# An antibody against a cyclic nucleotide-binding domain

The target is a cyclic nucleotide-binding domain-containing protein from Vagococcus fluvialis, or possibly one domain of it.

Target sequence: MKKTMYSASKWKLEKNIPGITKDILKESFVFNFKNGEFITKEMDELTYLFIILEGRAKVIATQDNSKRIILQFLRTEDLIGDLTIIEAEETIKDVISMGDTVCLGIPIDIFEIMF

Starting antibody Fv: VH: QVQLVQSGAEVKKPGSSVKVSCKASGGSISKFRISWVRQAPGQGLEWMGWISRKHDFANYAQKFQGRVIITADESSNTAYMELNSLKSEDTAVYYCAKLQRRPEKKLGLLLGHGFDIWGQGTMVTVSS VL: DIVLTQTPLSLPVSLGDQASISCRSSQSEDDDDTPPDLHWYLQKPGQSPKLLIYKVSNRFSGVPDRFSGSGSGTDFTLKISRVEAEDLGVYFCSQFSLDNVITFGAGTKLELK

Predicted structure:
């Protein structure tokens, strides 16, 4: 996984993704995931809200019997993470890159700063 | 109120390095970005770079890329700027400054990005 | 990178005058929902810069209402309705770009005639 600062000279996102403002982009990073890399892990704390810019991902749940099931396939403009769940006890799911996947990562600590 | 206190003045020879410290009080350095700005005698302000809140990423002005290293130490609540291969043109006052973070209500995620708190400045003189 | 051009570079005034300082940006960053990160600072002799105006027109805490900022597109203005002695010094505009780069104008020295 490679992380770089968002750059408008490389990515033109300010008018292409609803709800994503210039202020948000100035706080954001671009993440490059290789095939099979975890974008999020179930037991980790959520640190970024991810939006898929290129590529695909799959959402995986591990059941009590260690069986892994695919809950969902994700593609361009899909959101990884749920800001409404940050205050709930529900854990995030495993999300795994399918092929090379590029995501916009928005730091969730923006909300801490606002309060 | 956050305050930024910088290390004392330094006299350096050409080709050497300088490392200036910027200690924060009244707030955690992990809550805001620290930027470094310099001012040569009688000249304007020149941005050098900033370090992210998580201290895992630094962004540098192109002019200083390869010569400047900006770091932070959360345990001492202190940011650092190291400038290498010093030249007489690097004689300046070096400031650290905190990036403002003020929410605006329009979209709930609007932030201000001005420098609201500045250190007192550190004079670095480079002479043979 | 963005280039900020300030005019004038020197502005002689009498106390009580209105003063107007221009900052022109080489690139527009306007958005209907989000003002540009275009800021104004005052640096008095021997002091660190102090934030006056952020995001074009918002006065920072403790800044008197005789200071106002305006502008859009590439053209921005700082106005002082009645110059006081404490207002003398060098005024800088600054822009925080969408590439996370920060630029300063060259400065405008507000000084007595």
């Amino acid at each position: 996984m490679k992380k770089t600062m968002y750059s408008a000279s490389k990515w033109k996102l300010e008018k292409n993704i609803p709800g994503i403002t210039k202020d948000i982009l100035k706080e954001s990073f671009v993440f490059n995931f290789k095939n099979g890399e975890f974008i999020t892990k179930e037991m980790d704390e959520l640190t970024y809200l991810f939006i898929i810019l290129e590529g695909r991902a799959k959402v995986i749940a591990t059941q009590d019997n260690s069986k892994r099931i695919i809950l969902q396939f994700l593609r361009t403009e899909d959101l990884i993470g749920d800001l409404t769940i940050i205050e709930a006890e529900e854990t995030i799911k495993d999300v795994i890159s399918m092929g090379d996947t590029v995501c916009l990562g928005i730091p969730i600590d923006i909300f801490e700063i606002m309060f | 109120q956050v305050q930024l206190v910088q290390s004392g003045a330094e006299v350096k020879k050409p080709g050497s390095s300088v490392k200036v410290s910027c200690k924060a009080s009244g707030g955690s350095i992990s809550k805001f970005r620290i930027s470094w700005v310099r001012q040569a005698p009688g000249q304007g302000l020149e941005w050098m770079g900033w370090i992210s809140r998580k201290h895992d990423f630094a962004n540098y002005a192109q002019k200083f890329q390869g010569r400047v290293i900006i770091t932070a130490d959360e345990s001492s609540n202190t940011a650092y700027m190291e400038l290498n291969s010093l030249k007489s043109e690097d004689t300046a006052v070096y400031y650290c400054a905190k990036l403002q973070r003020r929410p605006e209500k329009k979209l709930g995620l609007l932030l201000g990005h001005g420098f609201d708190i500045w250190g007192q400045g550190t004079m670095v003189t480079v002479s043979s | 990178d963005i280039v900020l051009t300030q005019t004038p570079l020197s502005l002689p005034v009498s106390l009580g005058d209105q003063a107007s300082i221009s900052c022109r940006s080489s690139q527009s960053e306007d958005d209907d929902d989000t003002p540009p990160d275009l800021h104004w600072y005052l640096q008095k002799p021997g002091q660190s810069p102090k934030l006056l105006i952020y995001k074009v027109s918002n006065r920072f805490s403790g800044v008197p209402d005789r200071f106002s900022g305006s502008g859009s597109g590439t053209d921005f203005t700082l106005k002082i309705s009645r110059v006081e002695a404490e207002d003398l010094g060098v005024y800088f505009c600054s822009q925080f770009s969408l590439d996370n780069v920060i630029t300063f104008g060259a400065g405008t020295k507000l000084e007595l005639k």

The site centres on the target's charged helix from Lys22 to Glu27. It extends to Lys3 through Ser9, to Phe29, and to the stretch around Asp109. Numbering runs sequentially along each chain, without an antibody scheme. All structures and outcomes here are model predictions, and none has been measured.

## The target's helices and the loops facing them

What does light Thr34Asp do, where the CDR-L1 threonine only grazes the target's Thr21, Lys22 and Asp23? The model finds the design more likely to bind, and it becomes the best design so far. Yet the aspartate sits near the like charge of target Asp23, and light Asp31 loses its packing on Lys22. These contacts do not explain the gain.

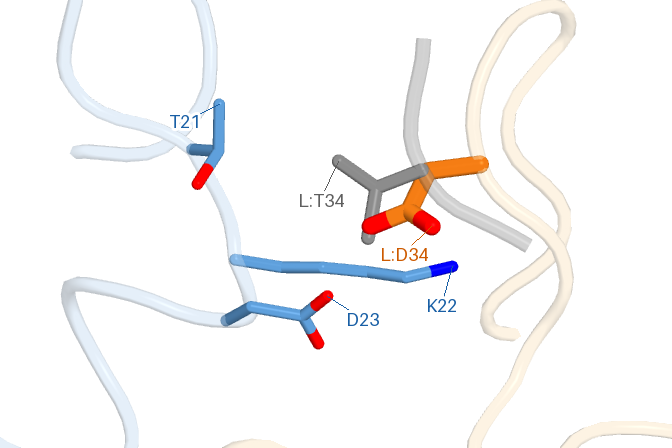
Light Thr34Asp beside target Thr21, Lys22 and Asp23, with the old side chain gray, the new one orange and the target blue. In every panel, a dashed line is a polar contact in that particular model; the description keeps to bonds found in a majority of the models.

How does heavy Leu110Ile fare, given that this CDR-H3 leucine shares a backbone hydrogen bond with target Ile110 and packs on Glu112? Predicted binding becomes less likely, so the leucine stays. The isoleucine packs on target Glu27 and Ile110 without the backbone bond, and heavy Gly112 loses its bond to Glu27. The loop appears to settle less favorably in this particular design.

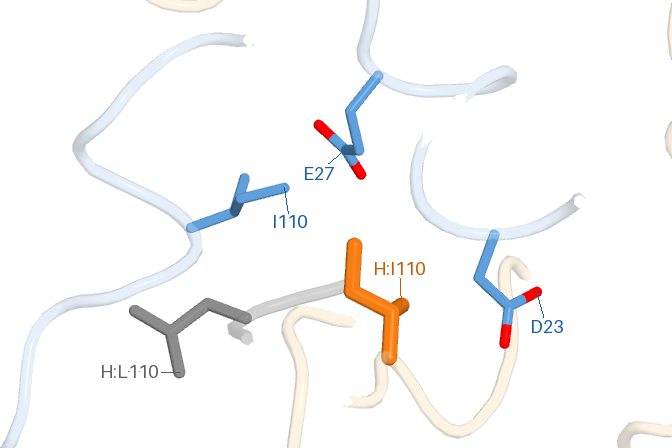
Heavy Leu110Ile with target Asp23, Glu27 and Ile110, the old binder laid onto the new pose.

What about light Leu98Tyr, replacing a CDR-L3 leucine that bonds to the backbone of target Ala8 and packs on Ala8, Lys22 and Lys26? By the model, this design is less likely to bind, and it is dropped. Tyrosine keeps both lysine contacts but loses Ala8, while light Glu29 lets go of both lysines. Leucine's shape probably seats the loop's backbone better.

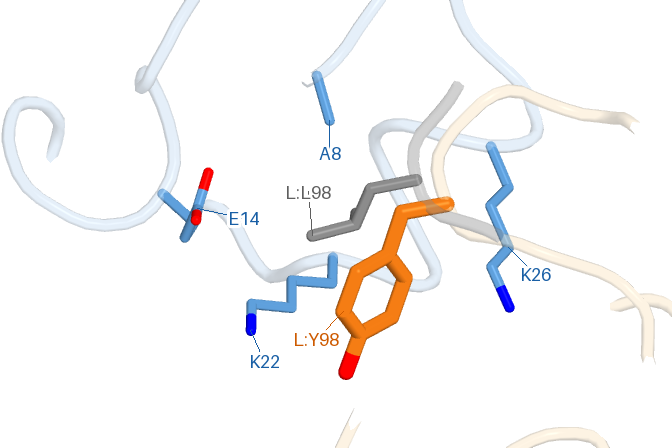
Light Leu98Tyr among target Ala8, Glu14, Lys22 and Lys26.

## CDR-L3, CDR-H2 and their neighbours

What follows from heavy Phe32Asn + heavy Arg101Lys + light Asp99Asn + light Asn100Gly? Phe32 has no steady target contact, and Arg101 bonds to the backbone of target Asp109. Asp99 hydrogen-bonds along target Ser7 to Ser9, while Asn100 packs on Met5 and Lys26 and bonds to Tyr6's backbone.

The design is far less likely to bind, by the model, and is discarded. It cannot be placed reliably on the target. Disturbing CDR-L3's hydrogen bonds is a plausible cause, though no single mutation can be blamed.

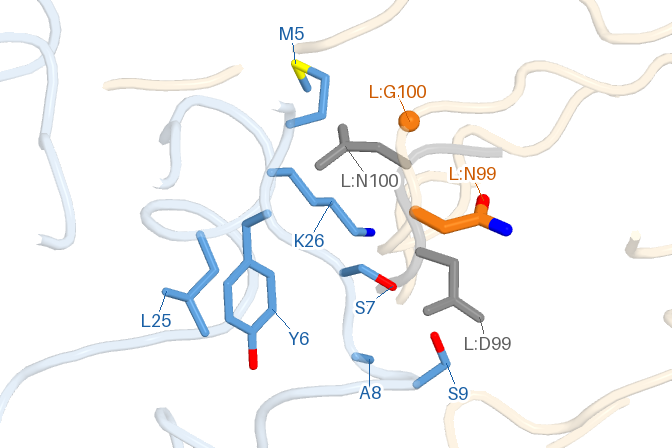
Light Asp99Asn + Asn100Gly beside target Met5 through Ser9 and Lys26.

And heavy Phe57Tyr + heavy Leu110Gln + light Ser97Lys + light Asn100Asp? Phe57 packs on target Thr4, Met5 and Phe29, and Ser97 just brushes Lys26. Leu110 still meets target Ile110 and Glu112, and Asn100 meets Met5, Tyr6 and Lys26.

The model rates binding far less likely, so none is kept. The antibody's position is too uncertain to read contacts from. Adding polar or charged groups at packing positions may be costly, but their effects cannot be separated.

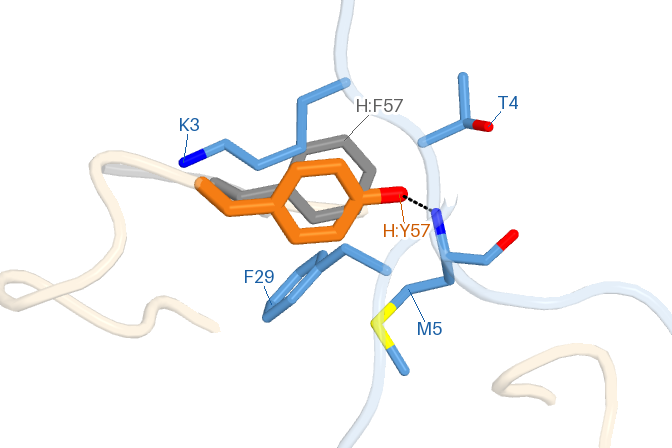
Heavy Phe57Tyr with target Lys3, Thr4, Met5 and Phe29.

What happens with light Phe96Trp, where phenylalanine packs on target Lys26 and bonds to it through the backbone? Binding is predicted to be more likely, and this becomes the best design so far. Tryptophan keeps both contacts. Light Asn100 gains a bond to Lys26's backbone, although heavy Arg33 and light Glu29 lose bonds to that residue. The broader ring probably covers more of the lysine's long side chain.

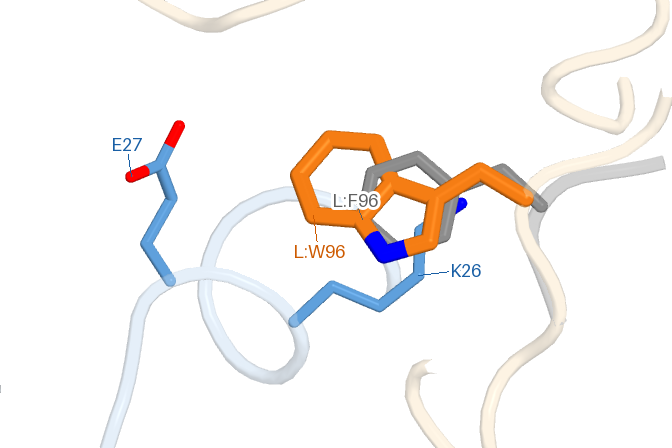
Light Phe96Trp beside target Lys26 and Glu27.

How does the model take heavy Lys54Leu, at a CDR-H2 lysine that scarcely reaches target Thr47? It judges the design more likely to bind, and the leucine is carried forward. Leucine packs on target Asp109, and heavy His55 gains contacts with Lys3, Phe29 and Pro107. Heavy Arg53 and Asp56 lose salt bridges, so closer packing seems to outweigh charge pairing here.

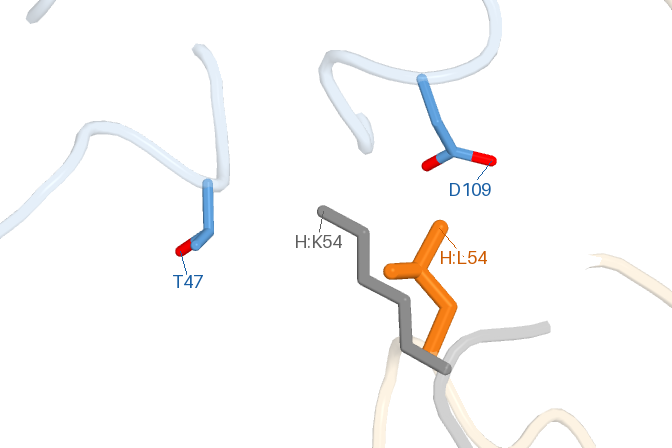
Heavy Lys54Leu with target Thr47 and Asp109.

What comes of heavy Leu109Phe + light Asp34Leu + light Pro36Ile + light Leu98Val? Leu109 packs on target Ile24 and Phe111. Asp34 now packs on and bonds to target Lys22, which Pro36 grazes. Leu98 holds Ala8's backbone and both helix lysines.

This set is far less likely to bind in the model and is set aside. Phe109 keeps its packing and adds target Ile110, but Leu34 hardly reaches Lys22 and Ile36 has no steady contact. Val98, like tyrosine earlier, lacks the bond to Ala8, and light Asp99 loses Ser7. The light chain's loosened hold is the likelier cause, though nothing isolates it.

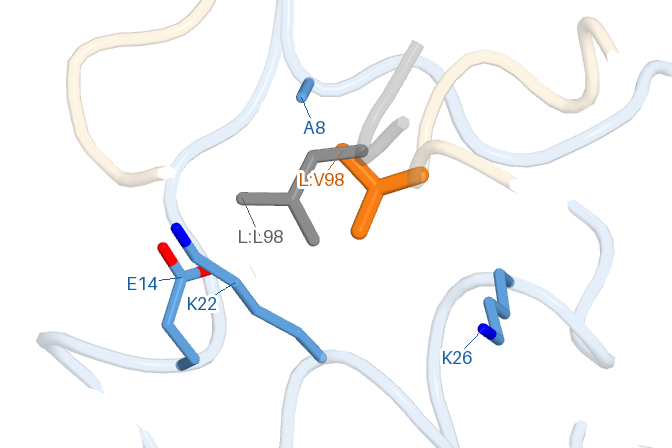
Light Leu98Val among target Ala8, Glu14, Lys22 and Lys26.

What of heavy Phe57Val + Leu107Lys + Leu110Ile + Phe115Leu? Phe57 lies on target Lys3 through Met5 and Phe29, and Leu110 bonds to target Ile110's backbone. Leu107 and Phe115 have no steady contacts.

The combination is more likely to bind, by the model, and all four mutations enter the best design so far. Val57 keeps the same partners, Lys107 forms a salt bridge with target Asp23, and Leu115 stays out of contact. This time heavy Ile110 keeps the backbone bond while packing on target Ile110, Glu112 and Phe115. The new salt bridge may help, but the credit belongs to the group.

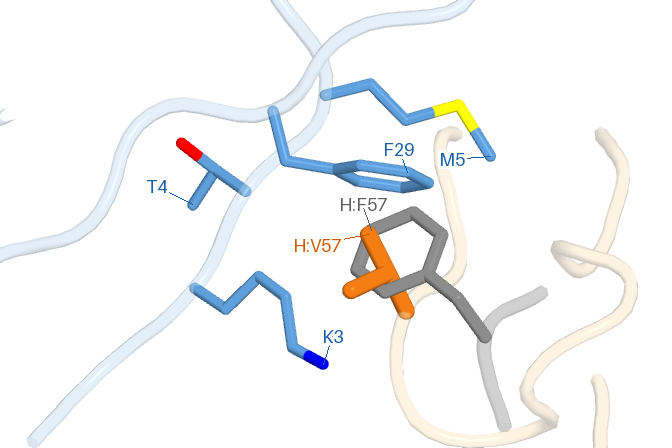
Heavy Phe57Val against target Lys3, Thr4, Met5 and Phe29.

Where does heavy Ser52Met + heavy Val57Leu + light Ser97Tyr + light Asn100Phe lead? Ser52 and Val57 both pack on target Phe29, with Val57 also covering Lys3 through Met5. Ser97 skims Lys26, and Asn100 packs on Met5 and bonds to the backbones of Tyr6 and Lys26.

Modelled binding becomes far less likely, and the set is rejected. Met52 and Tyr97 make only glancing contacts, Leu57 retains just Phe29, and Phe100 packs on Met5 and Glu27 without asparagine's bonds. Enlarging all four side chains may keep the surfaces from fitting together.

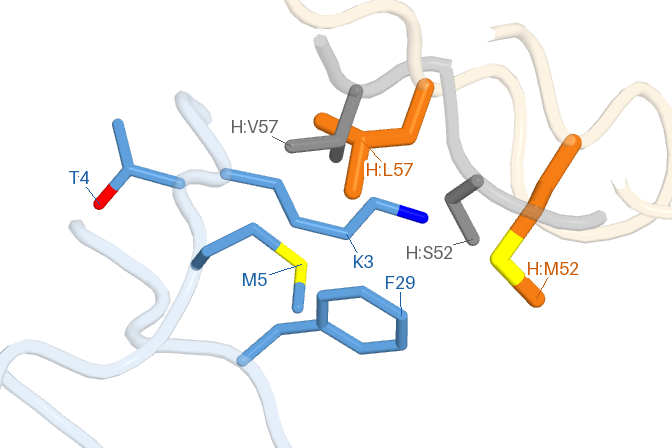
Heavy Val57Leu + Ser52Met with target Lys3, Thr4, Met5 and Phe29.

What does the reversal light Trp96Phe do, with tryptophan packed on and bonded to target Lys26? The model finds it far less likely to bind, so tryptophan remains. Phenylalanine makes the same contacts, but the antibody shifts, and heavy Val57 loses target Lys3 and Thr4. The larger ring seems to help position the whole interface.

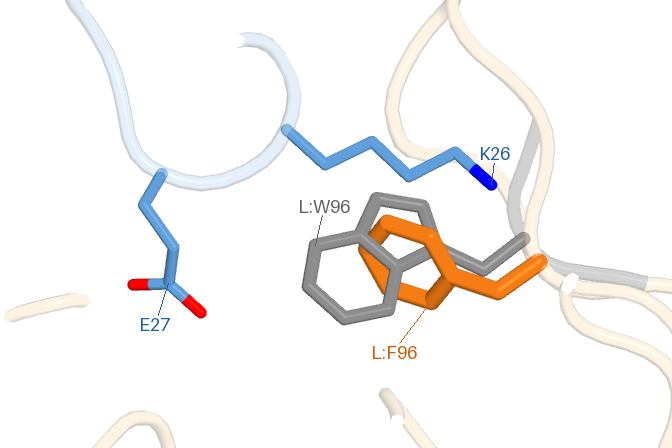
Light Trp96Phe beside target Lys26 and Glu27.

## The stretch from target Asp109 to Phe115

How about heavy Arg53Lys, where arginine forms a salt bridge with target Asp109? The predicted likelihood of binding is about the same, and arginine is retained. Lysine finds no steady partner, while heavy Arg101 trades its bond to Asp109's backbone for a salt bridge with Glu27. Arg53's bridge therefore looks dispensable.

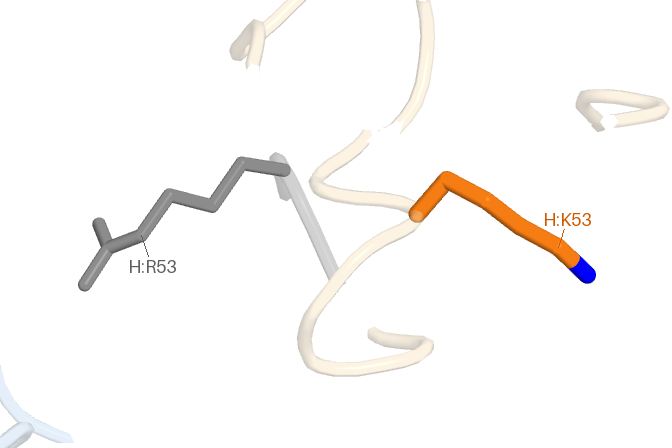
Heavy Arg53Lys, the old binder laid onto the new pose, with no target residue near enough to draw.

What does heavy Gly108His change, at a glycine that shares a backbone bond with target Glu112? By the model, binding is about as likely as before, and glycine stays. Histidine keeps the bond and adds packing on target Met114. The backbone seems to matter more than the side chain here.

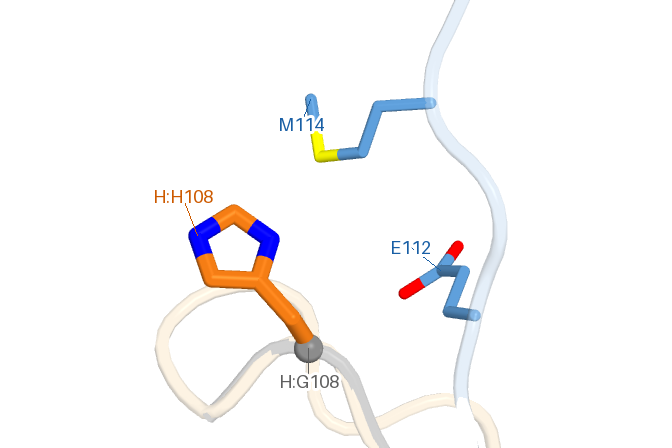
Heavy Gly108His with target Glu112 and Met114.

And heavy Ile110Leu, where isoleucine bonds to target Ile110's backbone and packs on Ile110, Glu112 and Phe115? The model sees little difference in the likelihood of binding, so isoleucine is kept. Leucine preserves those contacts except Phe115, though heavy Gly108 loses its bond to Glu112. Isoleucine itself thus probably does not explain the earlier group's gain.

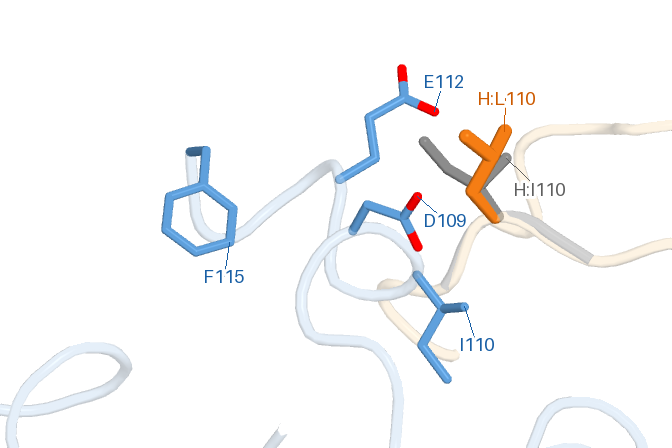
Heavy Ile110Leu with target Asp109, Ile110, Glu112 and Phe115.

## The whole interface

The best design overall carries light Thr34Asp + Phe96Trp and heavy Lys54Leu + Phe57Val + Leu107Lys + Leu110Ile + Phe115Leu. The model places it confidently and finds it far more likely to bind than the start.

Its sequence: VH: QVQLVQSGAEVKKPGSSVKVSCKASGGSISKFRISWVRQAPGQGLEWMGWISRLHDVANYAQKFQGRVIITADESSNTAYMELNSLKSEDTAVYYCAKLQRRPEKKKGLILGHGLDIWGQGTMVTVSS VL: DIVLTQTPLSLPVSLGDQASISCRSSQSEDDDDDPPDLHWYLQKPGQSPKLLIYKVSNRFSGVPDRFSGSGSGTDFTLKISRVEAEDLGVYFCSQWSLDNVITFGAGTKLELK

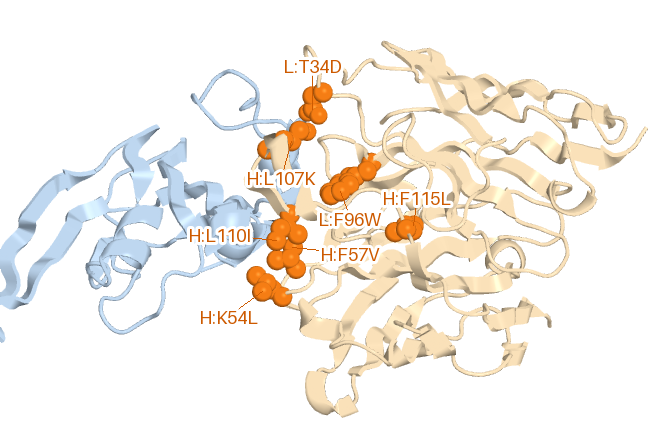
The final complex, with the target pale blue, the binder pale orange and the mutated side chains as orange spheres.

The predictions most clearly favor tryptophan at light 96, against target Lys26. Beside it, they favor leucine at light 98 and the polar Asp99 and Asn100, which together hydrogen-bond along target Tyr6 to Ser9. They also prefer aspartate to threonine at light 34, for unclear reasons.

On the heavy chain, they favor leucine over lysine at 54. Valine or phenylalanine at 57 covers target Met5 and Phe29, and Lys107 pairs with Asp23, though its benefit is not isolated. Aliphatic residues at heavy 109 and 110 meet target Ile24, Ile110 and Phe111, with leucine and isoleucine comparable at 110 in the final setting. Heavy 53 and 108 tolerate the changes tried.

The predictions argue against phenylalanine at light 96 and tyrosine at light 98. They also disfavor combinations that strip CDR-L3's hydrogen bonds or enlarge several closely packed side chains at once.